# Fitting a helical minibinder to a DUF2155 domain

The surface covered here is a patch of strands and adjoining loops on a DUF2155 domain-containing protein from a Paracoccaceae bacterium. An 84-residue minibinder lies across it.

Target sequence: MRRLAYIFLTGLLLPGIAFSQASLQGDGAILRSLDTITGRVMDLAMEVGQSTEFKHFEITLEECRFLPENPVKFSYAYVTITDQRDQSALYSAWMISHSPALSAFEHPRFDFWLIRCTTLVPETSNGMEEN

Starting binder: SNEEEEEIVEEFKEEIEEIREKLENGEKEEAFEEAKELLNEVAEVKGLSREKKLELLDLIFEVVALFQPKEATDLLDQIAILMQ

Folding the sequences together gives this model.
Amino acid sequence: MRRLAYIFLTGLLLPGIAFSQASLQGDGAILRSLDTITGRVMDLAMEVGQSTEFKHFEITLEECRFLPENPVKFSYAYVTITDQRDQSALYSAWMISHSPALSAFEHPRFDFWLIRCTTLVPETSNGMEEN
Amino acid sequence: SNEEEEEIVEEFKEEIEEIREKLENGEKEEAFEEAKELLNEVAEVKGLSREKKLELLDLIFEVVALFQPKEATDLLDQIAILMQ
């Protein structure tokens, strides 16, 4: 039984020391699209686990995480994009709100990037209450 | 000094580019382990202004975010914490 005691002590030293997650899981995200030919911009509100059709793309939000101290600056979302016409995979990566242009999906006509994660129960924010 | 700081930054940028090249060559496991080690080095580095440290963390964030599905969240969290 001495080997079980050593394993138990080693296990106790490891599990409680894991870093607490600084990020929280969001319920959705806002992505922004640019039509590079017309210059038109549109925001896409998405929910985690939801697919949205846009032109010939199917865009799926797999996960969104954010730092609660600054969700606009520190959000990251795992996004997949497929071509609806043949179901080919076009994109599978994390998008980052802090540096949106560098992780954006870029395509000859339509670009997409992350604006922020969203939650069903918003963090306290000002500006919309009290008239 | 500014000259010493710029040399440190340039050395880190070279390491970041090596990680990016490994990712492009399909060496994903190696690139991931080097990114982990690079983050520890940036966390401990002395002689960098906050502005330059944030610049490096941005570049690392871009590399990690482009190649990592599930395991990337721990690295992404670490980068974001260091950026605060």

Binder helix 3 meets target W94, I96 and H98, while helix 4 runs over target A22, S23, R65, L67, F74 and Y76. Each candidate mutates the best binder so far, the incumbent, and is compared with it. All structures and outcomes are computed from predicted complexes, not measured.

## 1. L66→F

L66→F makes the binder more likely to bind, by the model. On helix 3, leucine only grazes target A93, whereas the larger ring rests against it. Binder F61 also reaches target S103, and binder F67 gains a backbone hydrogen bond to target W94, suggesting a closer fit along this strand. This candidate becomes the incumbent.

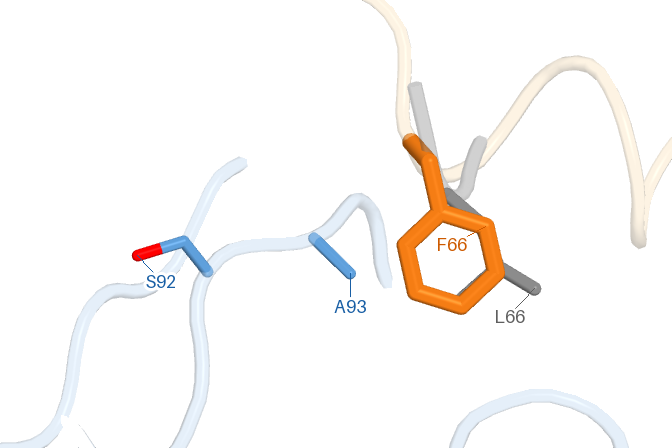
L66→F beside target S92 and A93, with the old side chain gray, the new one orange and target residues blue. The close-ups each come from a single predicted structure, whose polar contacts are dashed; the text follows the consensus of the predictions, so the two can differ.

## 2. Q84→S

With Q84→S, predicted binding is less likely. The binder's terminal glutamine lies against target L67 and F74. Serine keeps only F74, probably because it is too short to cover both. Q84 stays.

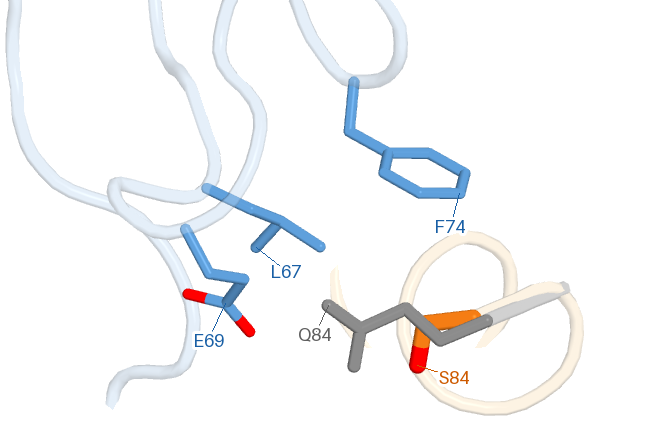
Q84→S near target L67, E69 and F74.

## 3. P69→I

The model finds P69→I far less likely to bind. Proline, in the loop between helices 3 and 4, nestles against target Y78 and W94. Isoleucine trades this for a backbone hydrogen bond to W94, and the binder shifts, losing contact with target A93 and L102 and the hydrogen bond from its own F67. Proline's rigidity may hold the loop in place.

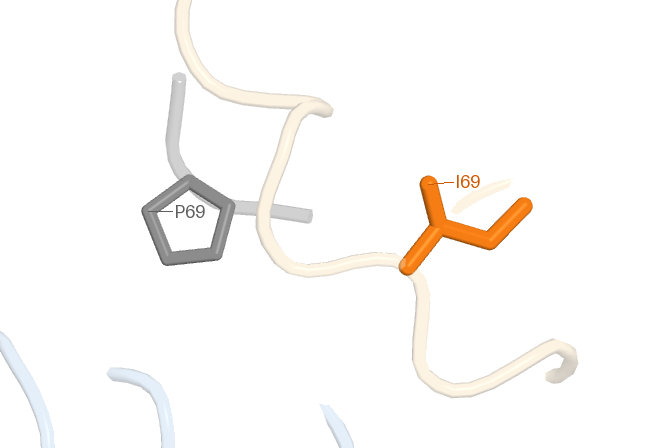
P69→I, with the old binder overlaid on the new pose and no target residue close enough to draw.

## 4. L76→H

L76→H leaves the binder much less likely to bind in the model. This helix 4 leucine sits against the rings of target Y76 and W94. With histidine, no reliable pose emerges. A polar, rigid ring is plausibly a poor match for this hydrophobic spot.

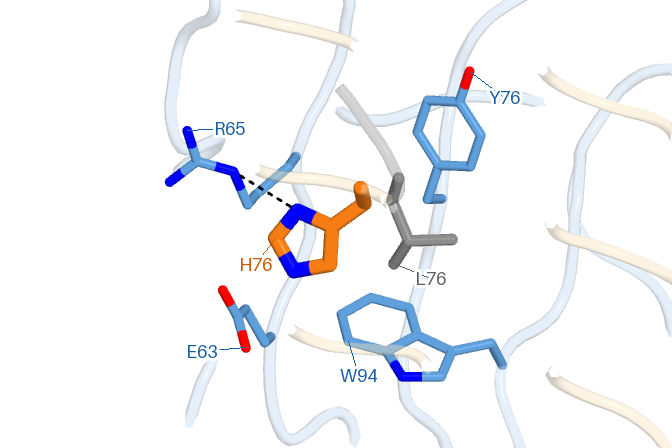
L76→H with target E63, R65, Y76 and W94.

## 5. V45→D/I81→V

Together, V45→D/I81→V raise the predicted likelihood of binding. Binder loop position 45 has no stable target contact with either residue. On helix 4, isoleucine leans on target F19 and A22, while valine just brushes A22 and L67. These contacts do not explain the gain, and neither mutation can be credited alone. Both enter the incumbent.

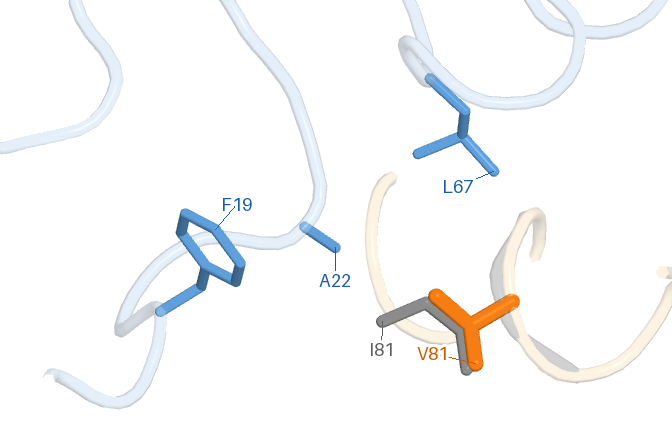
I81→V near target F19, A22 and L67.

## 6. E62→R

Binding becomes less likely with E62→R, by the model. The helix 3 glutamate touches target L102. Arginine instead lies against target I96 and H98, and the binder adopts a different pose. The long side chain may not fit the earlier arrangement.

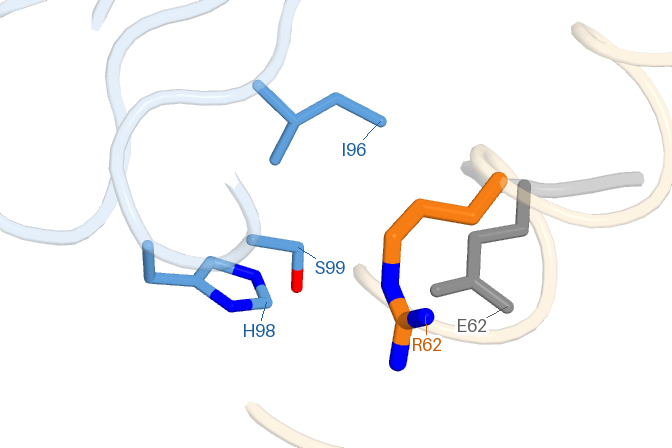
E62→R near target I96, H98 and S99, with the old binder overlaid on the new pose.

## 7. D77→E

D77→E lowers the modelled chance of binding. From helix 4, aspartate hydrogen-bonds to target S23 and Y76. Glutamate keeps the S23 bond and touches target A22, but loses Y76, and binder D58 loses its bond to target H98. The charge is unchanged, so the extra length probably misplaces the carboxylate.

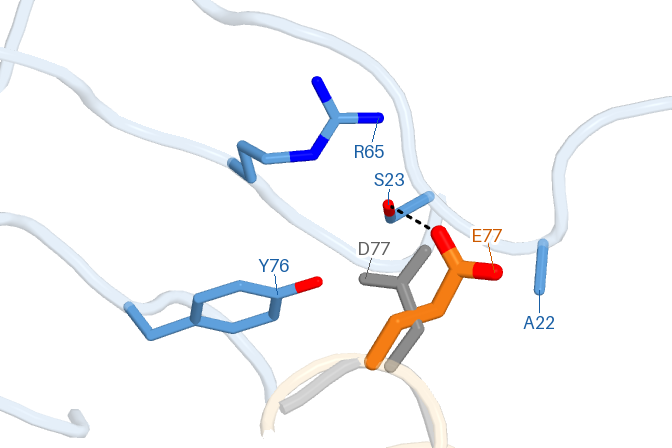
D77→E among target A22, S23, R65 and Y76.

## 8. D74→A

The D74→A candidate is predicted to be less likely to bind. Neither residue at this helix 4 position holds a lasting target contact. The pose shifts, but no direct interaction accounts for the loss.

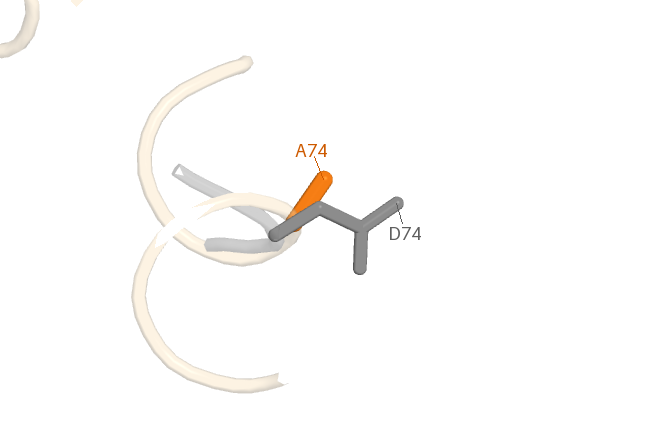
D74→A, with no target residue near enough to draw.

## 9. A65→S

A65→S leaves the predicted likelihood of binding about the same. Both helix 3 residues form a backbone-to-backbone hydrogen bond with target W94, which needs no particular side chain. Serine also touches W94. As the pose shifts, binder F61 exchanges target W94, L102 and S103 for H98, and binder A80 meets target Y76. The incumbent keeps alanine.

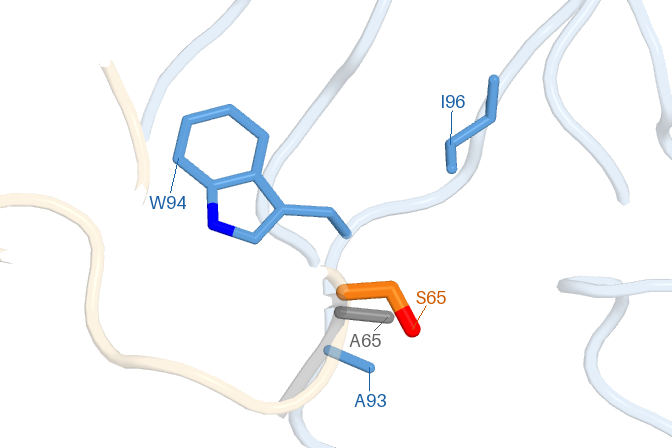
A65→S beside target A93, W94 and I96.

## 10. F61→Y/T73→K

By the model, F61→Y/T73→K is far less likely to bind. Phenylalanine on helix 3 contacts target W94, M95, I96, L102 and S103, but tyrosine retains only I96. On helix 4, threonine rests against target R65. Lysine reaches target W94 and forms a salt bridge with E63, yet brings its positive charge close to R65. The pose shifts, and binder F67 loses its bond to W94. Either mutation could be responsible.

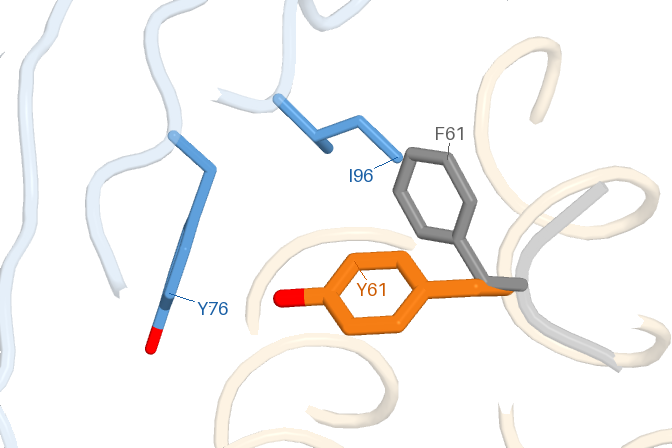
F61→Y near target Y76 and I96, with the old binder overlaid on the new pose.

## 11. D77→N

D77→N sharply reduces the computed likelihood of binding. Like aspartate, asparagine hydrogen-bonds to target Y76 and S23, the latter through its backbone. With size and partners so similar, the missing negative charge is a likely cause.

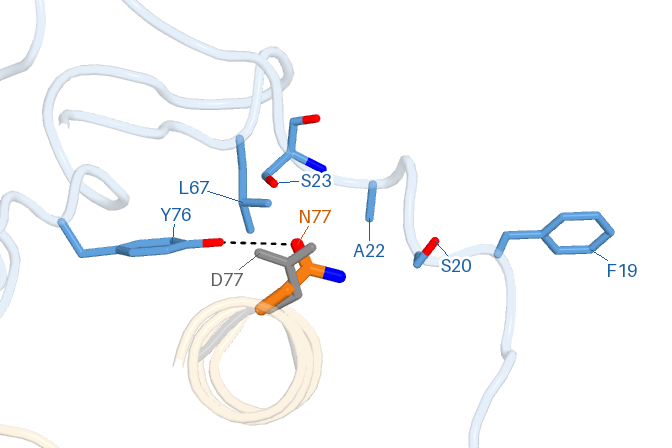
D77→N near target A22, S23, L67 and Y76, with the old binder overlaid on the new pose.

## 12. F32→K

With F32→K, the model rates binding less likely. This helix 2 position has no consistent target contact before or after, and binder T73 even gains contact with target W94. The interface offers no explanation, though the phenylalanine may support the binder's own fold.

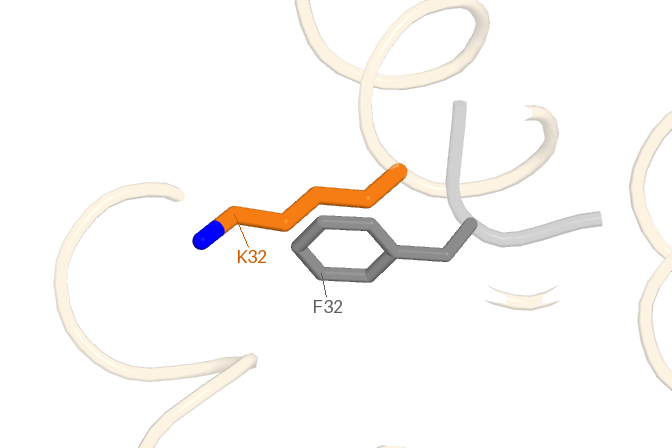
F32→K, with no target residue within drawing range.

## 13. F61→L/D77→I

F61→L/D77→I is much less likely to bind, and the model cannot place it with confidence. The pair removes both the ring that lies against target W94 and I96 and the carboxylate that bonds to target S23 and Y76. Their separate costs are unknown.

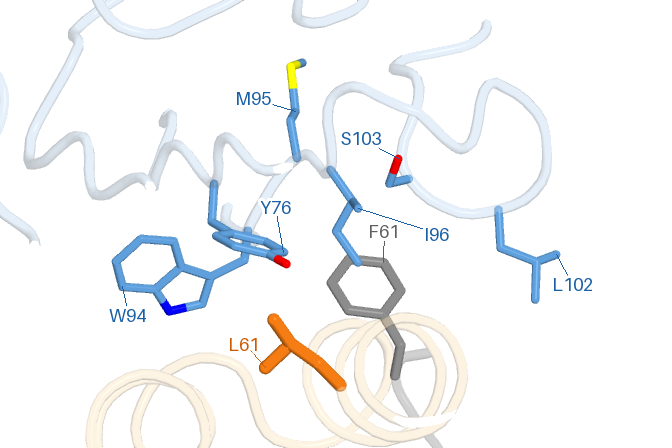
F61→L with target Y76, W94, M95, I96, L102 and S103.

## 14. E62→A

E62→A is more likely to bind, by the model. Alanine keeps glutamate's contact with target L102, and the pose shifts. Binder D58 leaves L102 and hydrogen-bonds to target S99, binder F61 trades target W94 and L102 for Y76, and binder P69 gains a backbone hydrogen bond to W94. Since arginine also removes the negative charge but does worse, small size seems to be what helps. This is the new incumbent.

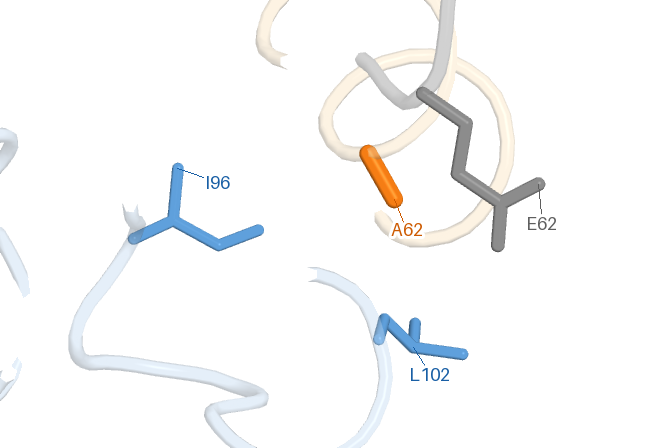
E62→A beside target I96 and L102.

## 15. D77→N

On the new incumbent, D77→N makes predicted binding far less likely. Asparagine bonds to target S23 and touches A22, but aspartate's bond to target Y76 is gone, as is binder A80's contact with that ring. Glutamate's milder loss earlier fits a need for charge as well as length.

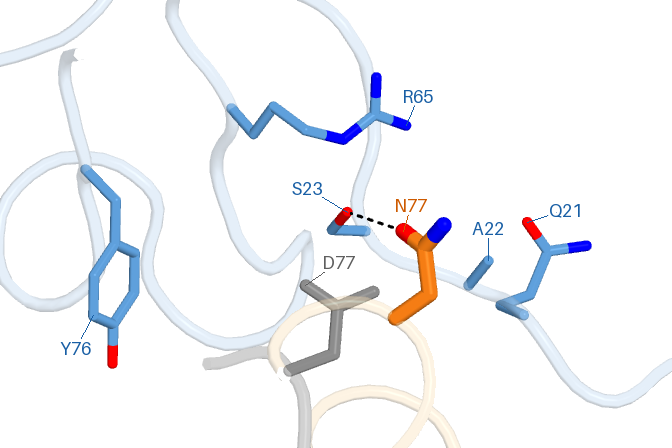
D77→N among target Q21, A22, S23, R65 and Y76.

## 16. F61→Y/T73→K

F61→Y/T73→K, now alongside binder A62, is far less likely to bind in the model. In the incumbent, F61 lies against target Y76 and I96, while T73 hydrogen-bonds to target Q21 and touches R65 and W94. The candidate has no dependable pose, so its contacts cannot be compared.

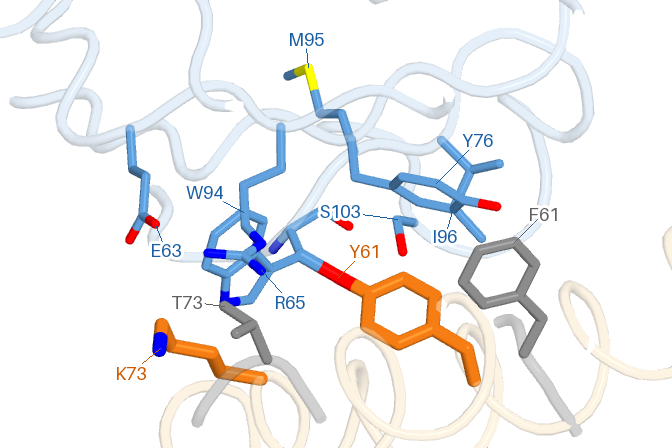
T73→K and F61→Y with target E63, R65, Y76, W94 and I96.

## 17. I19→V/F61→Y

The modelled chance of binding falls steeply with I19→V/F61→Y. Position 19, on helix 1, has no regular target contact either way. Tyrosine keeps target I96 but loses Y76. Binder A80 also loses that ring, although binder D77 gains a backbone hydrogen bond with it. This candidate alone cannot separate the mutations.

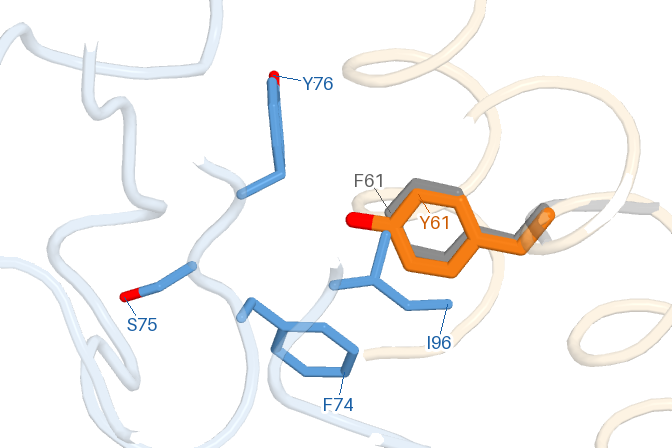
F61→Y near target F74, S75, Y76 and I96.

## 18. L76→V

L76→V is predicted to be much less likely to bind. Leucine spans target Y76 and W94, but the shorter valine reaches only Y76. The binder shifts, losing its A65 backbone bond to W94 and its K70 salt bridge to target E62. A new salt bridge from binder R50 to target E69, and contacts from binder L54 to target F74 and H98, do not compensate. Taken with histidine, this suggests that both reach and hydrophobicity matter.

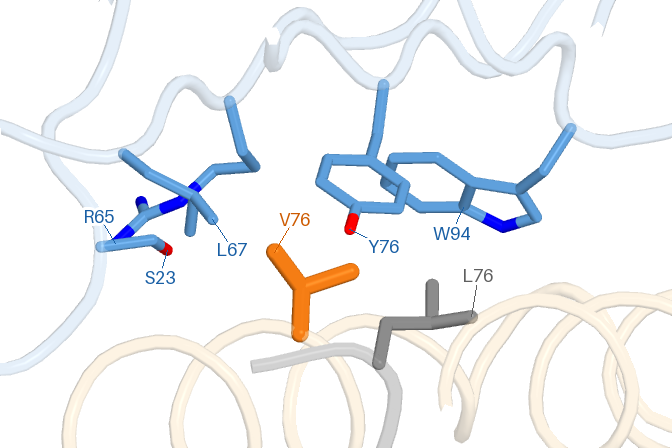
L76→V among target S23, R65, L67, Y76 and W94.

## 19. F61→Y

Alone, F61→Y makes binding less likely, by the model. Tyrosine holds target I96, but both it and binder A80 lose target Y76, while binder F66 regains target A93. The added hydroxyl probably suits this nonpolar site poorly. The loss is smaller than in candidates 16 and 17, suggesting that T73→K and I19→V each add a cost alongside tyrosine.

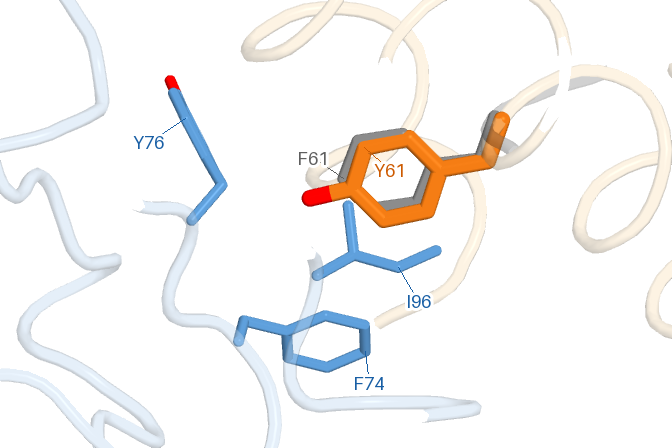
F61→Y near target F74, Y76 and I96.

## What this target wants

The best design is candidate 14, carrying V45→D/E62→A/L66→F/I81→V. By the model, it is far more likely to bind than the start, and its interface is confidently predicted.

Final binder: SNEEEEEIVEEFKEEIEEIREKLENGEKEEAFEEAKELLNEVAEDKGLSREKKLELLDLIFAVVAFFQPKEATDLLDQIAVLMQ

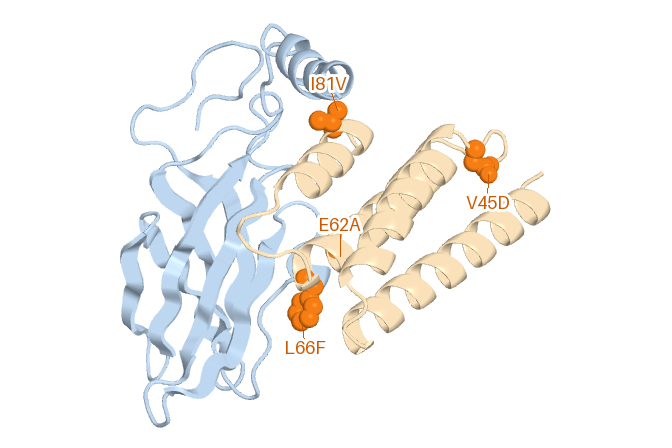
The final complex, with the target pale blue, the binder pale orange and side chains that differ from the start as orange spheres.

The predictions favor a hydrophobic centre, with phenylalanine at binder 61 against target Y76 and I96, and leucine at 76 spanning target Y76 and W94. Beside it, they favor aspartate at 77, short and charged, bonding to target S23 and Y76.

Binder A65 and P69 hold target W94 through backbone hydrogen bonds. Serine is tolerated at 65, while proline is preferred at 69. Alanine suits 62, next to target L102, and glutamine's reach suits 84, over target L67 and F74. Phenylalanine is favored at 66, although its A93 contact does not persist in the final pose. Binder D58, K70, T73, A80 and M83 complete the interface, but none is tested alone.

The predictions argue against polar rings at 61 or 76, a shorter side chain at 76 or 84, arginine at 62, and lengthening or neutralizing D77. Lysine at 73, near target R65, is suspect. Finally, lacking a target contact does not make a position free to change, since replacing binder F32 or D74 also lowers the predicted likelihood of binding.